# A minibinder against a Parcubacteria response regulator receiver protein

The target was a response regulator receiver protein from the Parcubacteria group, possibly one domain of a larger protein. Its binding site was a leucine-rich helical surface bordered by polar and charged residues.

Target sequence: MMKKILIVEDEQSLLKLLELNFKSSGYEVFKAINGEEAFAVAMREQPNLILLDILLPGESGINVLERLKKNEKTKAIPVVMLTNFNEPERIEQARKKGAVDYLVKSSNDPSTVLEKVKKYLEEE

Starting binder, 70 residues: SYEEEDERIEKIARKRFRELVEDLGVSEEEFEFLFGNFSGDSMFVVNTIRNTKDPELYNEGLKALRKMLQ

Modelled complex:
């Protein structure tokens, strides 16, 4: 019954802030610091939502998004981008690749992120 | 001139950033580091500290900021 969130972010401090806020709000939180780990955790844990940064070591989050949306076991999982990039081209690219929303880090904190993505977590 | 306007814009941005972090008790060296290396990650942490009502999240935000200053 507890909803599961996967947070994909390589900056440990941000991971901790997001984890603390989501856990205190009643969610189970999983973490990944790169694309390989993100895909493995998504397959294993079947989260209800994925928060995904574009800038990751080794592989762009846009490519991770594409892989998630091409796999039968993960394509239905809503993916929200949470990233520093705010260029219209990147926003449109993420949308075309299947992201359901795009949040810019500089305009947010953990509470506002949760507020904006809660609608994707209440879904059946 | 454009050079004078750029210098004025930087002064305004520096003043606004100083106001944003004023409550955090940072040293002048720490301020210059944050301002010179300002990023969306830094802004996210500062936003957390200033906006949260959760004492645990506030304290974790301060820890995160302190780590970024190292």
């Amino acid at each position: 019954m507890m909803k599961k969130i996967l947070i994909v972010e390589d900056e440990q401090s941000l991971l901790k802030l997001l984890e603390l806020n989501f856990k205190s709000s009643g969610y189970e939180v999983f973490k990944a610091i790169n694309g390989e780990e993100a895909f493995a955790v998504a397959m294993r844990e079947q989260p209800n939502l994925i928060l995904l940064d574009i800038l990751l070591p080794g592989e762009s989050g846009i490519n991770v998004l594409e892989r998630l949306k091409k796999n039968e076991k993960t394509k239905a999982i809503p993916v929200v981008m949470l990233t520093n990039f705010n260029e219209p081209e990147r926003i449109e690219q993420a949308r075309k690749k299947g992201a359901v929303d795009y949040l810019v880090k500089s305009s947010n904190d953990p509470s506002t992120v949760l507020e904006k993505v809660k609608k994707y977590l209440e879904e059946e | 001139s454009y050079e004078e306007e750029d210098e004025r814009i930087e002064k305004i941005a520096r003043k606004r950033f100083r106001e944003l972090v004023e409550d955090l008790g940072v040293s002048e060296e720490e301020f210059e580091f944050l301002f010179g290396n300002f990023s969306g990650d830094s802004m996210f942490v500062v936003n957390t500290i200033r906006n949260t009502k959760d004492p645990e999240l506030y304290n974790e935000g301060l820890k995160a900021l302190r780590k970024m200053l190292q």

All structures and outcomes here were computed, so statements about binding are predictions and not measurements.

At the start, binder helix 2 placed Phe44 among target Leu14, Leu18, Lys105, Asn108, Asp109, Pro110 and Val113. Binder Asp41 formed a salt bridge with target Lys105 and hydrogen bonds with Asn84, despite lying near Glu9 and Glu11. Binder helix 3 rested on target Lys16, Leu17, Leu20 and Asn21.

A script chose the edits, all in the binder. Each variant was made from and compared with the best design so far, called the reference.

## The contact faces of helices 2 and 3

Variant 1 combined G40S, N47R, A64S and M68V and was far inferior by the score. Binder Asn47 had hydrogen-bonded to the backbone of target Ser106 and Asn108, while the other three residues had only grazed the target. A long arginine may not have reproduced those bonds, but no reliable complex was predicted and no single edit could be blamed.

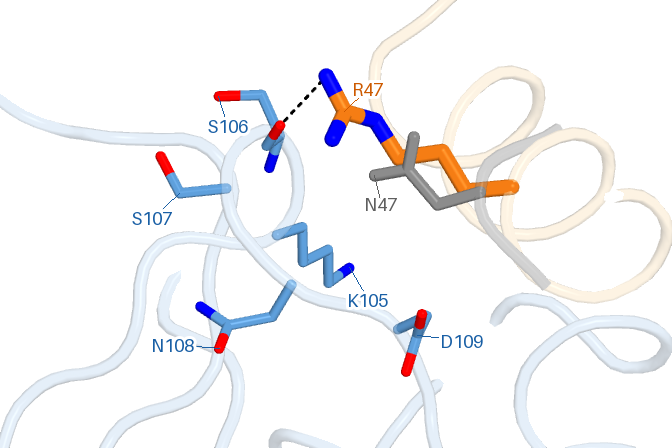
N47R near target Ser106, Asn108 and Asp109, with the old side chain in gray, the new one in orange and target residues in blue. The close-ups each come from a single predicted structure, whose polar contacts are dashed; the description keeps to bonds found in a majority of the models.

With M43L and L62K, variant 2 was about level with the reference and was not kept. Leucine at binder position 43 lay against target Ser106 as methionine had, suggesting that either hydrophobic side chain could serve. Position 62 had no lasting target contact before or after.

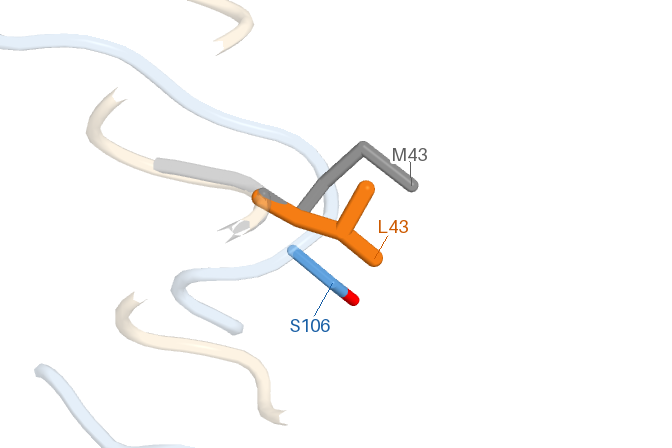
M43L beside target Ser106.

Variant 3, carrying D41K, F44Y, E56I and L57I, proved far inferior. It reversed the charge facing target Lys105, added a hydroxyl to the ring beside Leu14 and Leu18, and reshaped two residues touching target Leu20. Any of these might explain why the binder could no longer be placed with confidence.

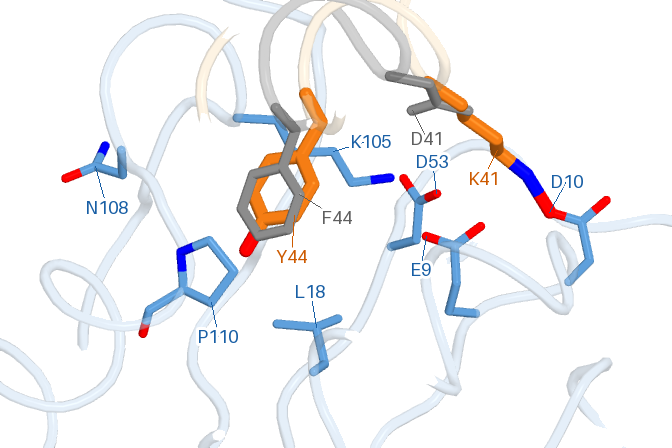
F44Y and D41K among target Glu9, Leu18, Lys105 and Pro110.

E60R alone made variant 4 far inferior by the score. Binder Glu60 had rested against target Lys16 and Leu20, and the arginine version had no dependable pose. A longer, positive side chain plausibly fitted poorly beside that lysine.

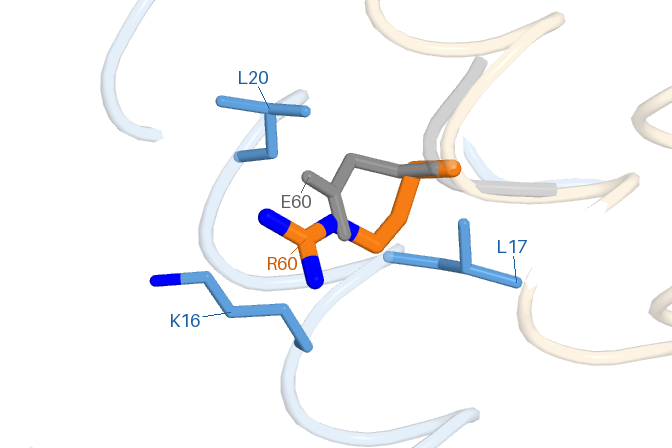
E60R with target Lys16, Leu17 and Leu20.

Variant 5 brought together D41T, F44Q, T48Y and K67H and was inferior by a wide margin. It removed the charge of binder Asp41 and the ring of Phe44, and put a bulky tyrosine where Thr48 had met target Leu17 and Pro110. Binder Lys67 had only brushed target Ser13. The resulting complex was uncertain, and the effects could not be separated.

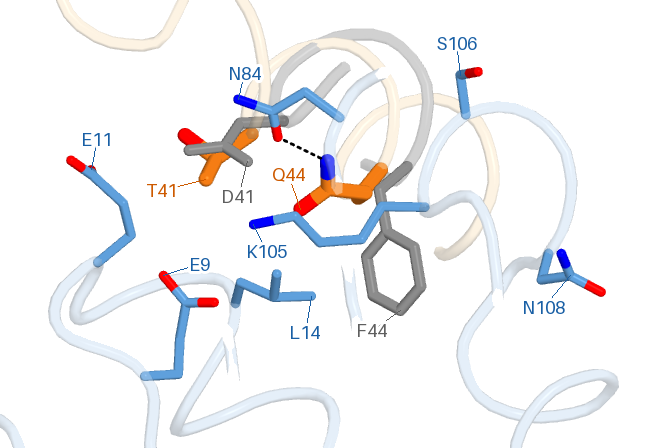
F44Q and D41T near target Leu14, Asn84 and Lys105.

## Helix 2 and the target's Asn84 and Asp109 loops

Variant 6 combined L24E, S27D, N51R and L62K and was far superior by the score, becoming the reference with all four edits. Binder Asn51 had hydrogen-bonded to target Asp109, whereas Arg51 lay against it and formed a salt bridge. The other edited positions had no steady target contact.

Elsewhere, binder Phe33 gained contact with target Phe85, and binder Asn37 met target Leu55 and made a backbone hydrogen bond with Asn84. Binder Phe44 lost touch with target Val113. The new charge pair was the most direct explanation for the gain, although N51R was never tested alone.

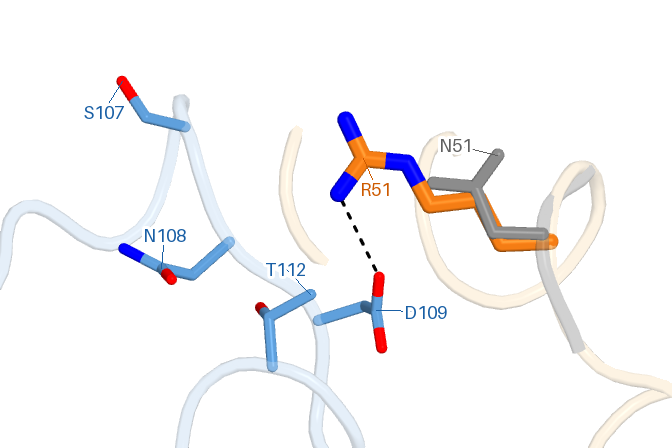
N51R with target Ser107, Asn108, Asp109 and Thr112.

G40Y left variant 7 far inferior to this new reference. Binder Gly40 had sat just within reach of target Asn84, Lys105 and Ser106. No convincing complex emerged with tyrosine, probably because a large ring had too little room where glycine had no side chain.

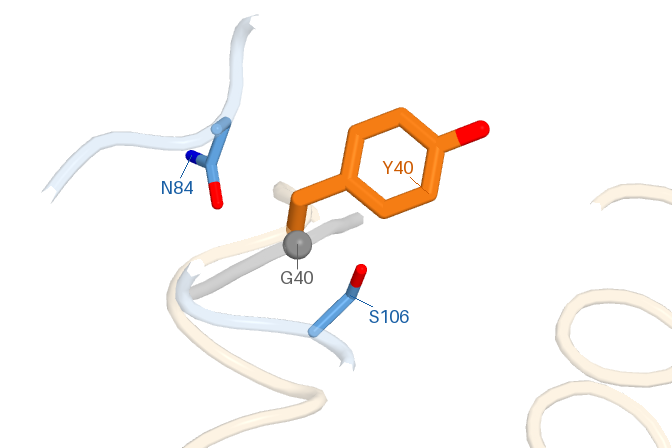
G40Y near target Asn84 and Ser106.

Variant 8 paired D41K with F44W and came out far inferior. Lysine could not keep the salt bridge to target Lys105, and tryptophan may have been too large for the space by target Leu14 and Leu18. The predicted arrangement was too uncertain to distinguish these causes.

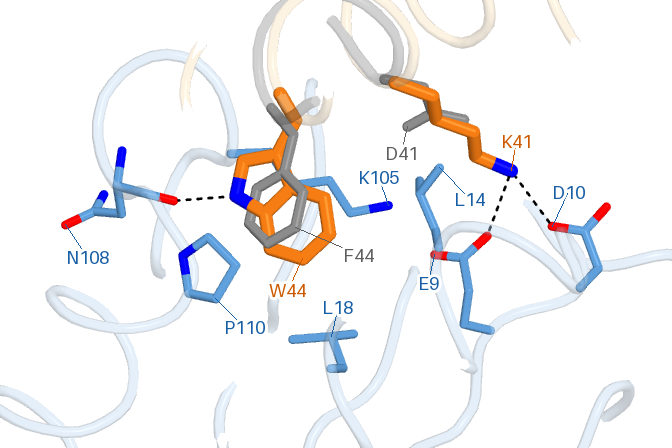
F44W and D41K among target Glu9, Leu14, Leu18 and Lys105.

By the score, G40N in variant 9 was far inferior. Binder Asn40 pressed against target Asn84 and Ser106 and hydrogen-bonded to the Asn84 backbone. These added contacts did not explain the decline, but glycine may have allowed a close approach that even a modest side chain disturbed.

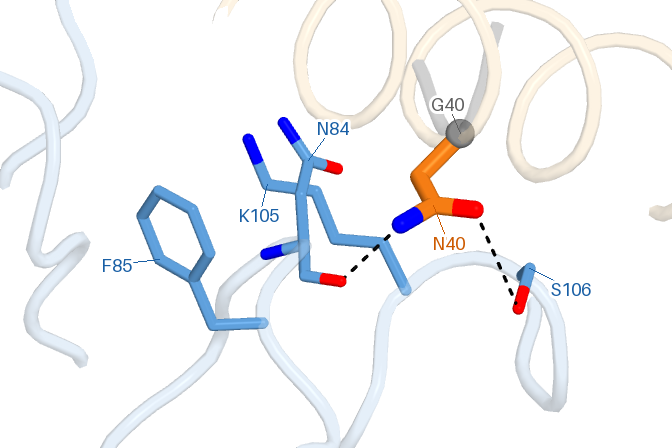
G40N with target Asn84, Phe85, Lys105 and Ser106.

Variant 10 carried only D41R and was also far inferior. Binder Arg41 formed salt bridges with target Glu9, Asp10 and Glu11 and still touched Leu14. However, it lost the hydrogen bond to target Asn84 and set a positive charge beside Lys105, formerly a salt-bridge partner. Those two original interactions apparently mattered more than complementing the acidic patch.

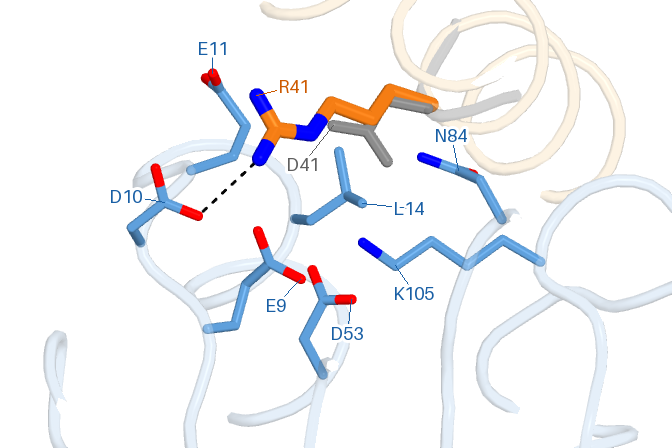
D41R among target Glu9, Asp10, Glu11, Asn84 and Lys105.

Together, L20K, D41K, N47R and M68Y made variant 11 far inferior. The binder's own Leu20, in helix 1, had no regular target contact, while its Met68 had leaned on target Glu11. No trustworthy pose was found. Losing the polar contacts of binder Asp41 and Asn47 was a plausible cause, though neither loss was isolated here.

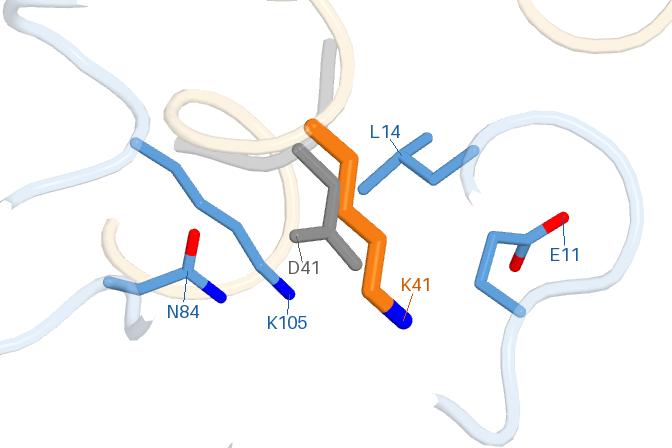
D41K near target Glu11, Leu14, Asn84 and Lys105.

In variant 12, F44D gave a design far inferior to the reference. Binder Phe44 had spanned the site, from target Leu14 and Leu18 to Lys105, Asn108, Asp109 and Pro110. With aspartate, the binder's placement became unreliable. A short, charged group would be expected to leave this largely hydrophobic space unfilled and to be costly to bury.

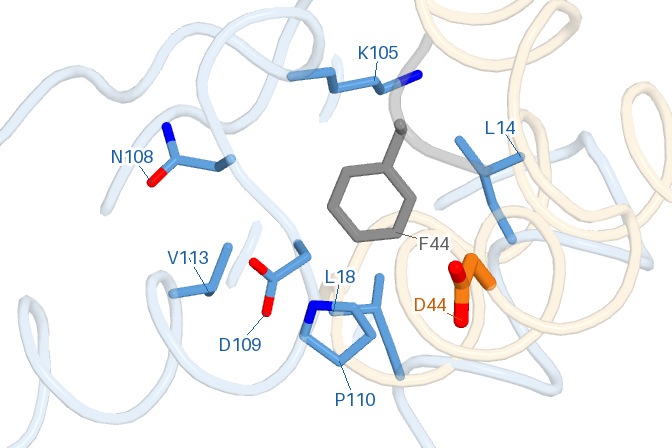
F44D laid onto the reference's pose, with target Leu14, Leu18, Pro110 and Val113.

Variant 13 introduced G40Y, F44Q, N47H and A64N, and was inferior by a large margin. It altered the central ring, the asparagine that bonded to the target backbone, and an alanine skimming target Ser13. No clear pose resulted. Since G40Y had done the same alone, the variant revealed little about the other edits.

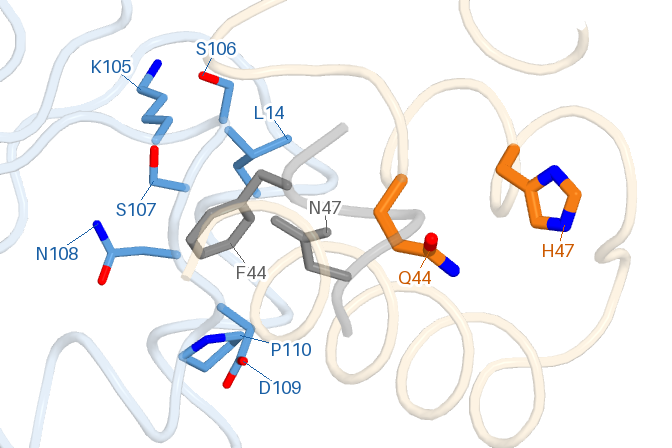
F44Q and N47H laid onto the reference's pose, near target Leu14, Ser106, Asn108 and Pro110.

## Helix 3 and helix 2 around Gly40

With N59D and K67E, variant 14 was superior by the score, and both edits were carried forward. Binder position 59 still had no steady target contact, and position 67 still only brushed target Ser13. The contacts did not explain the gain. A more negative helix 3 might have suited target Lys16, but that remained conjecture.

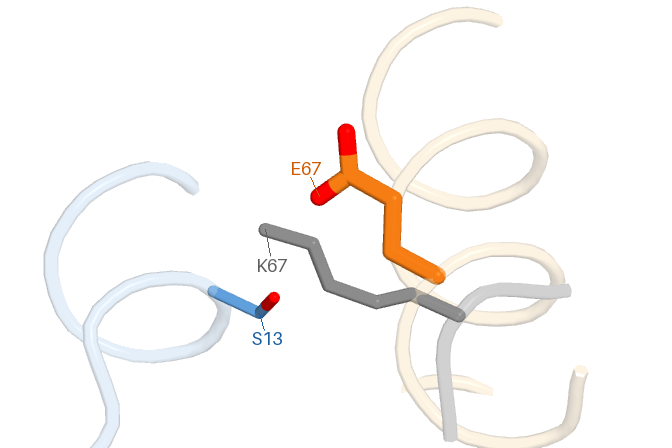
K67E beside target Ser13.

S39M made variant 15 superior, and it became the reference. Neither serine nor methionine at binder position 39 touched the target consistently, so the contacts offered no explanation. Methionine favors helices more than serine does and may have steadied helix 2.

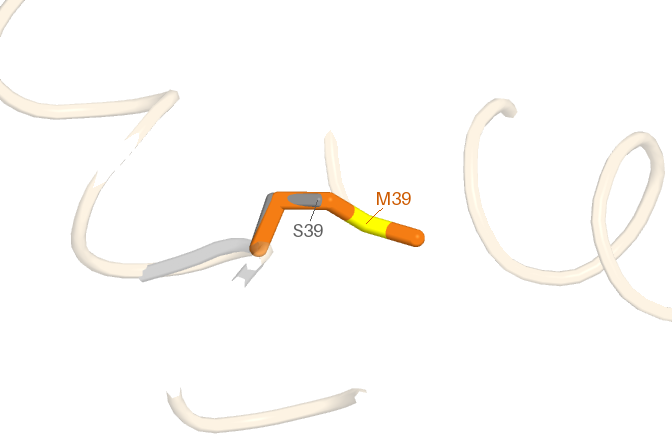
S39M, with no target residue close enough to be drawn.

Variant 16, with G61N, was far inferior. Binder Gly61 had scarcely met target Leu17, whereas Asn61 lay against it and hydrogen-bonded to target Asn21. Binder Phe44 and Ala64 gained contact with target Leu17, while binder Leu57 lost it. The rearrangement suggested that the added side chain had changed how the helices sat on the target.

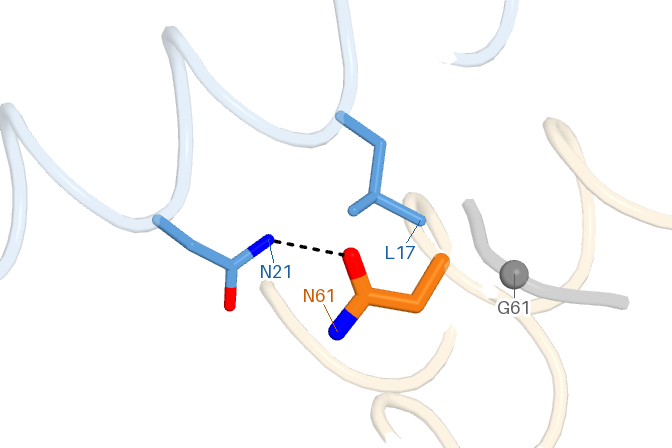
G61N with target Leu17 and Asn21.

The edit in variant 17 was E60D, which proved far inferior by the score. In the reference, binder Glu60 touched target Lys16, Leu17 and Leu20, but the shorter aspartate reached only Leu20. Binder Leu57 also lost contact with target Asn21. Negative charge alone was evidently not enough, and together with E60R this suggested a need for glutamate's particular length and chemistry.

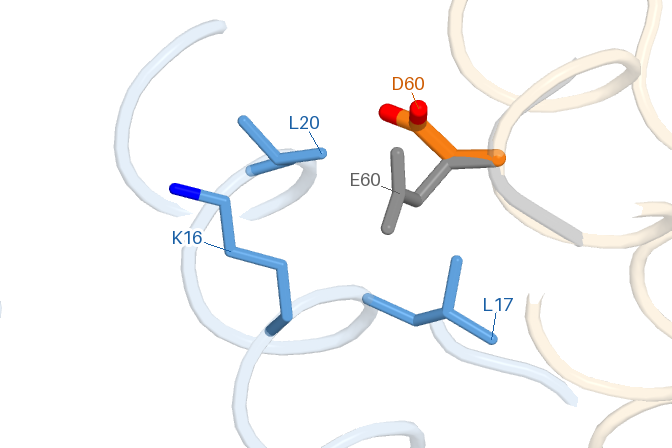
E60D near target Lys16, Leu17 and Leu20.

G40D rendered variant 18 far inferior. Binder Asp40 rested on target Asn84, but target Ser106 lost both its contact with binder Met43 and its backbone hydrogen bond from binder Asn47. Binder Ala64, Glu67 and Met68 instead engaged target Ser13. The shift was consistent with a position too tight for a side chain, as were the other edits of Gly40.

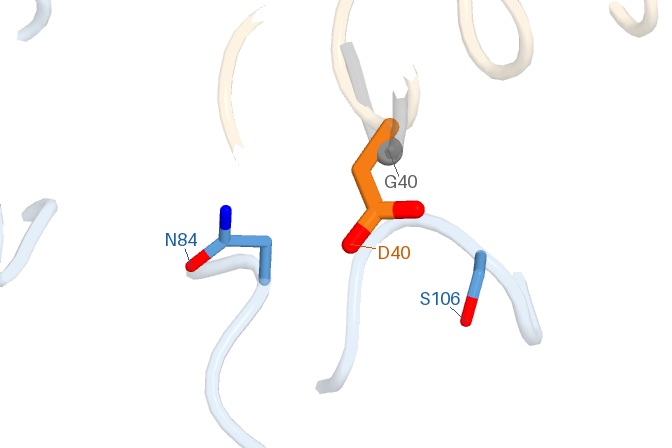
G40D beside target Asn84 and Ser106.

## The whole interface

Variant 15 was the best design overall and was far superior to the start by the score. It carried L24E, S27D, S39M, N51R, N59D, L62K and K67E, and its interface was predicted with confidence.

Final sequence: SYEEEDERIEKIARKRFRELVEDEGVDEEEFEFLFGNFMGDSMFVVNTIRRTKDPELYDEGKKALREMLQ

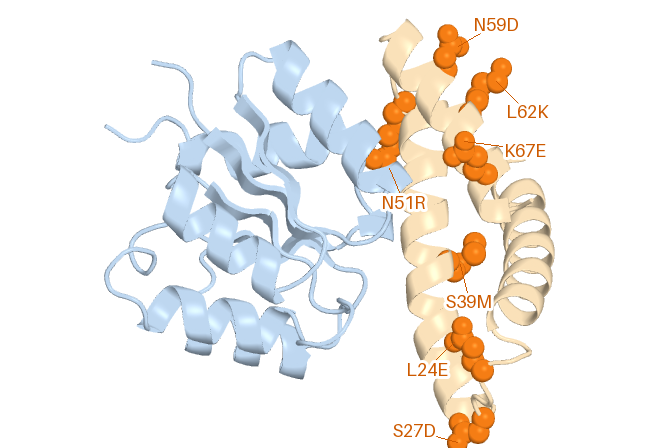
The final complex, with the target in pale blue, the binder in pale orange and side chains that differ from the start as orange spheres.

Against this target, the predictions favored a binder with phenylalanine at 44 among target Leu14, Leu18 and Pro110, aspartate at 41 for target Lys105 and Asn84, and glutamate at 60 across target Lys16, Leu17 and Leu20. Arginine at 51, paired with target Asp109, was favored as part of a combined change. Binder Asn47 supplied hydrogen bonds to the target backbone, though it was never edited alone. Binder Phe33 and Asn37 extended the interface to target Phe85, Leu55 and Asn84, while binder Val45, Thr48 and Leu57 covered target Leu17.

The predictions also favored glycine at binder positions 40 and 61, where larger residues fared much worse even when they added contacts. They argued against a positive charge at 41, aspartate at 44, and a shorter or oppositely charged residue at 60. The favorable variants left those positions intact and changed residues at the rim of the interface or away from it.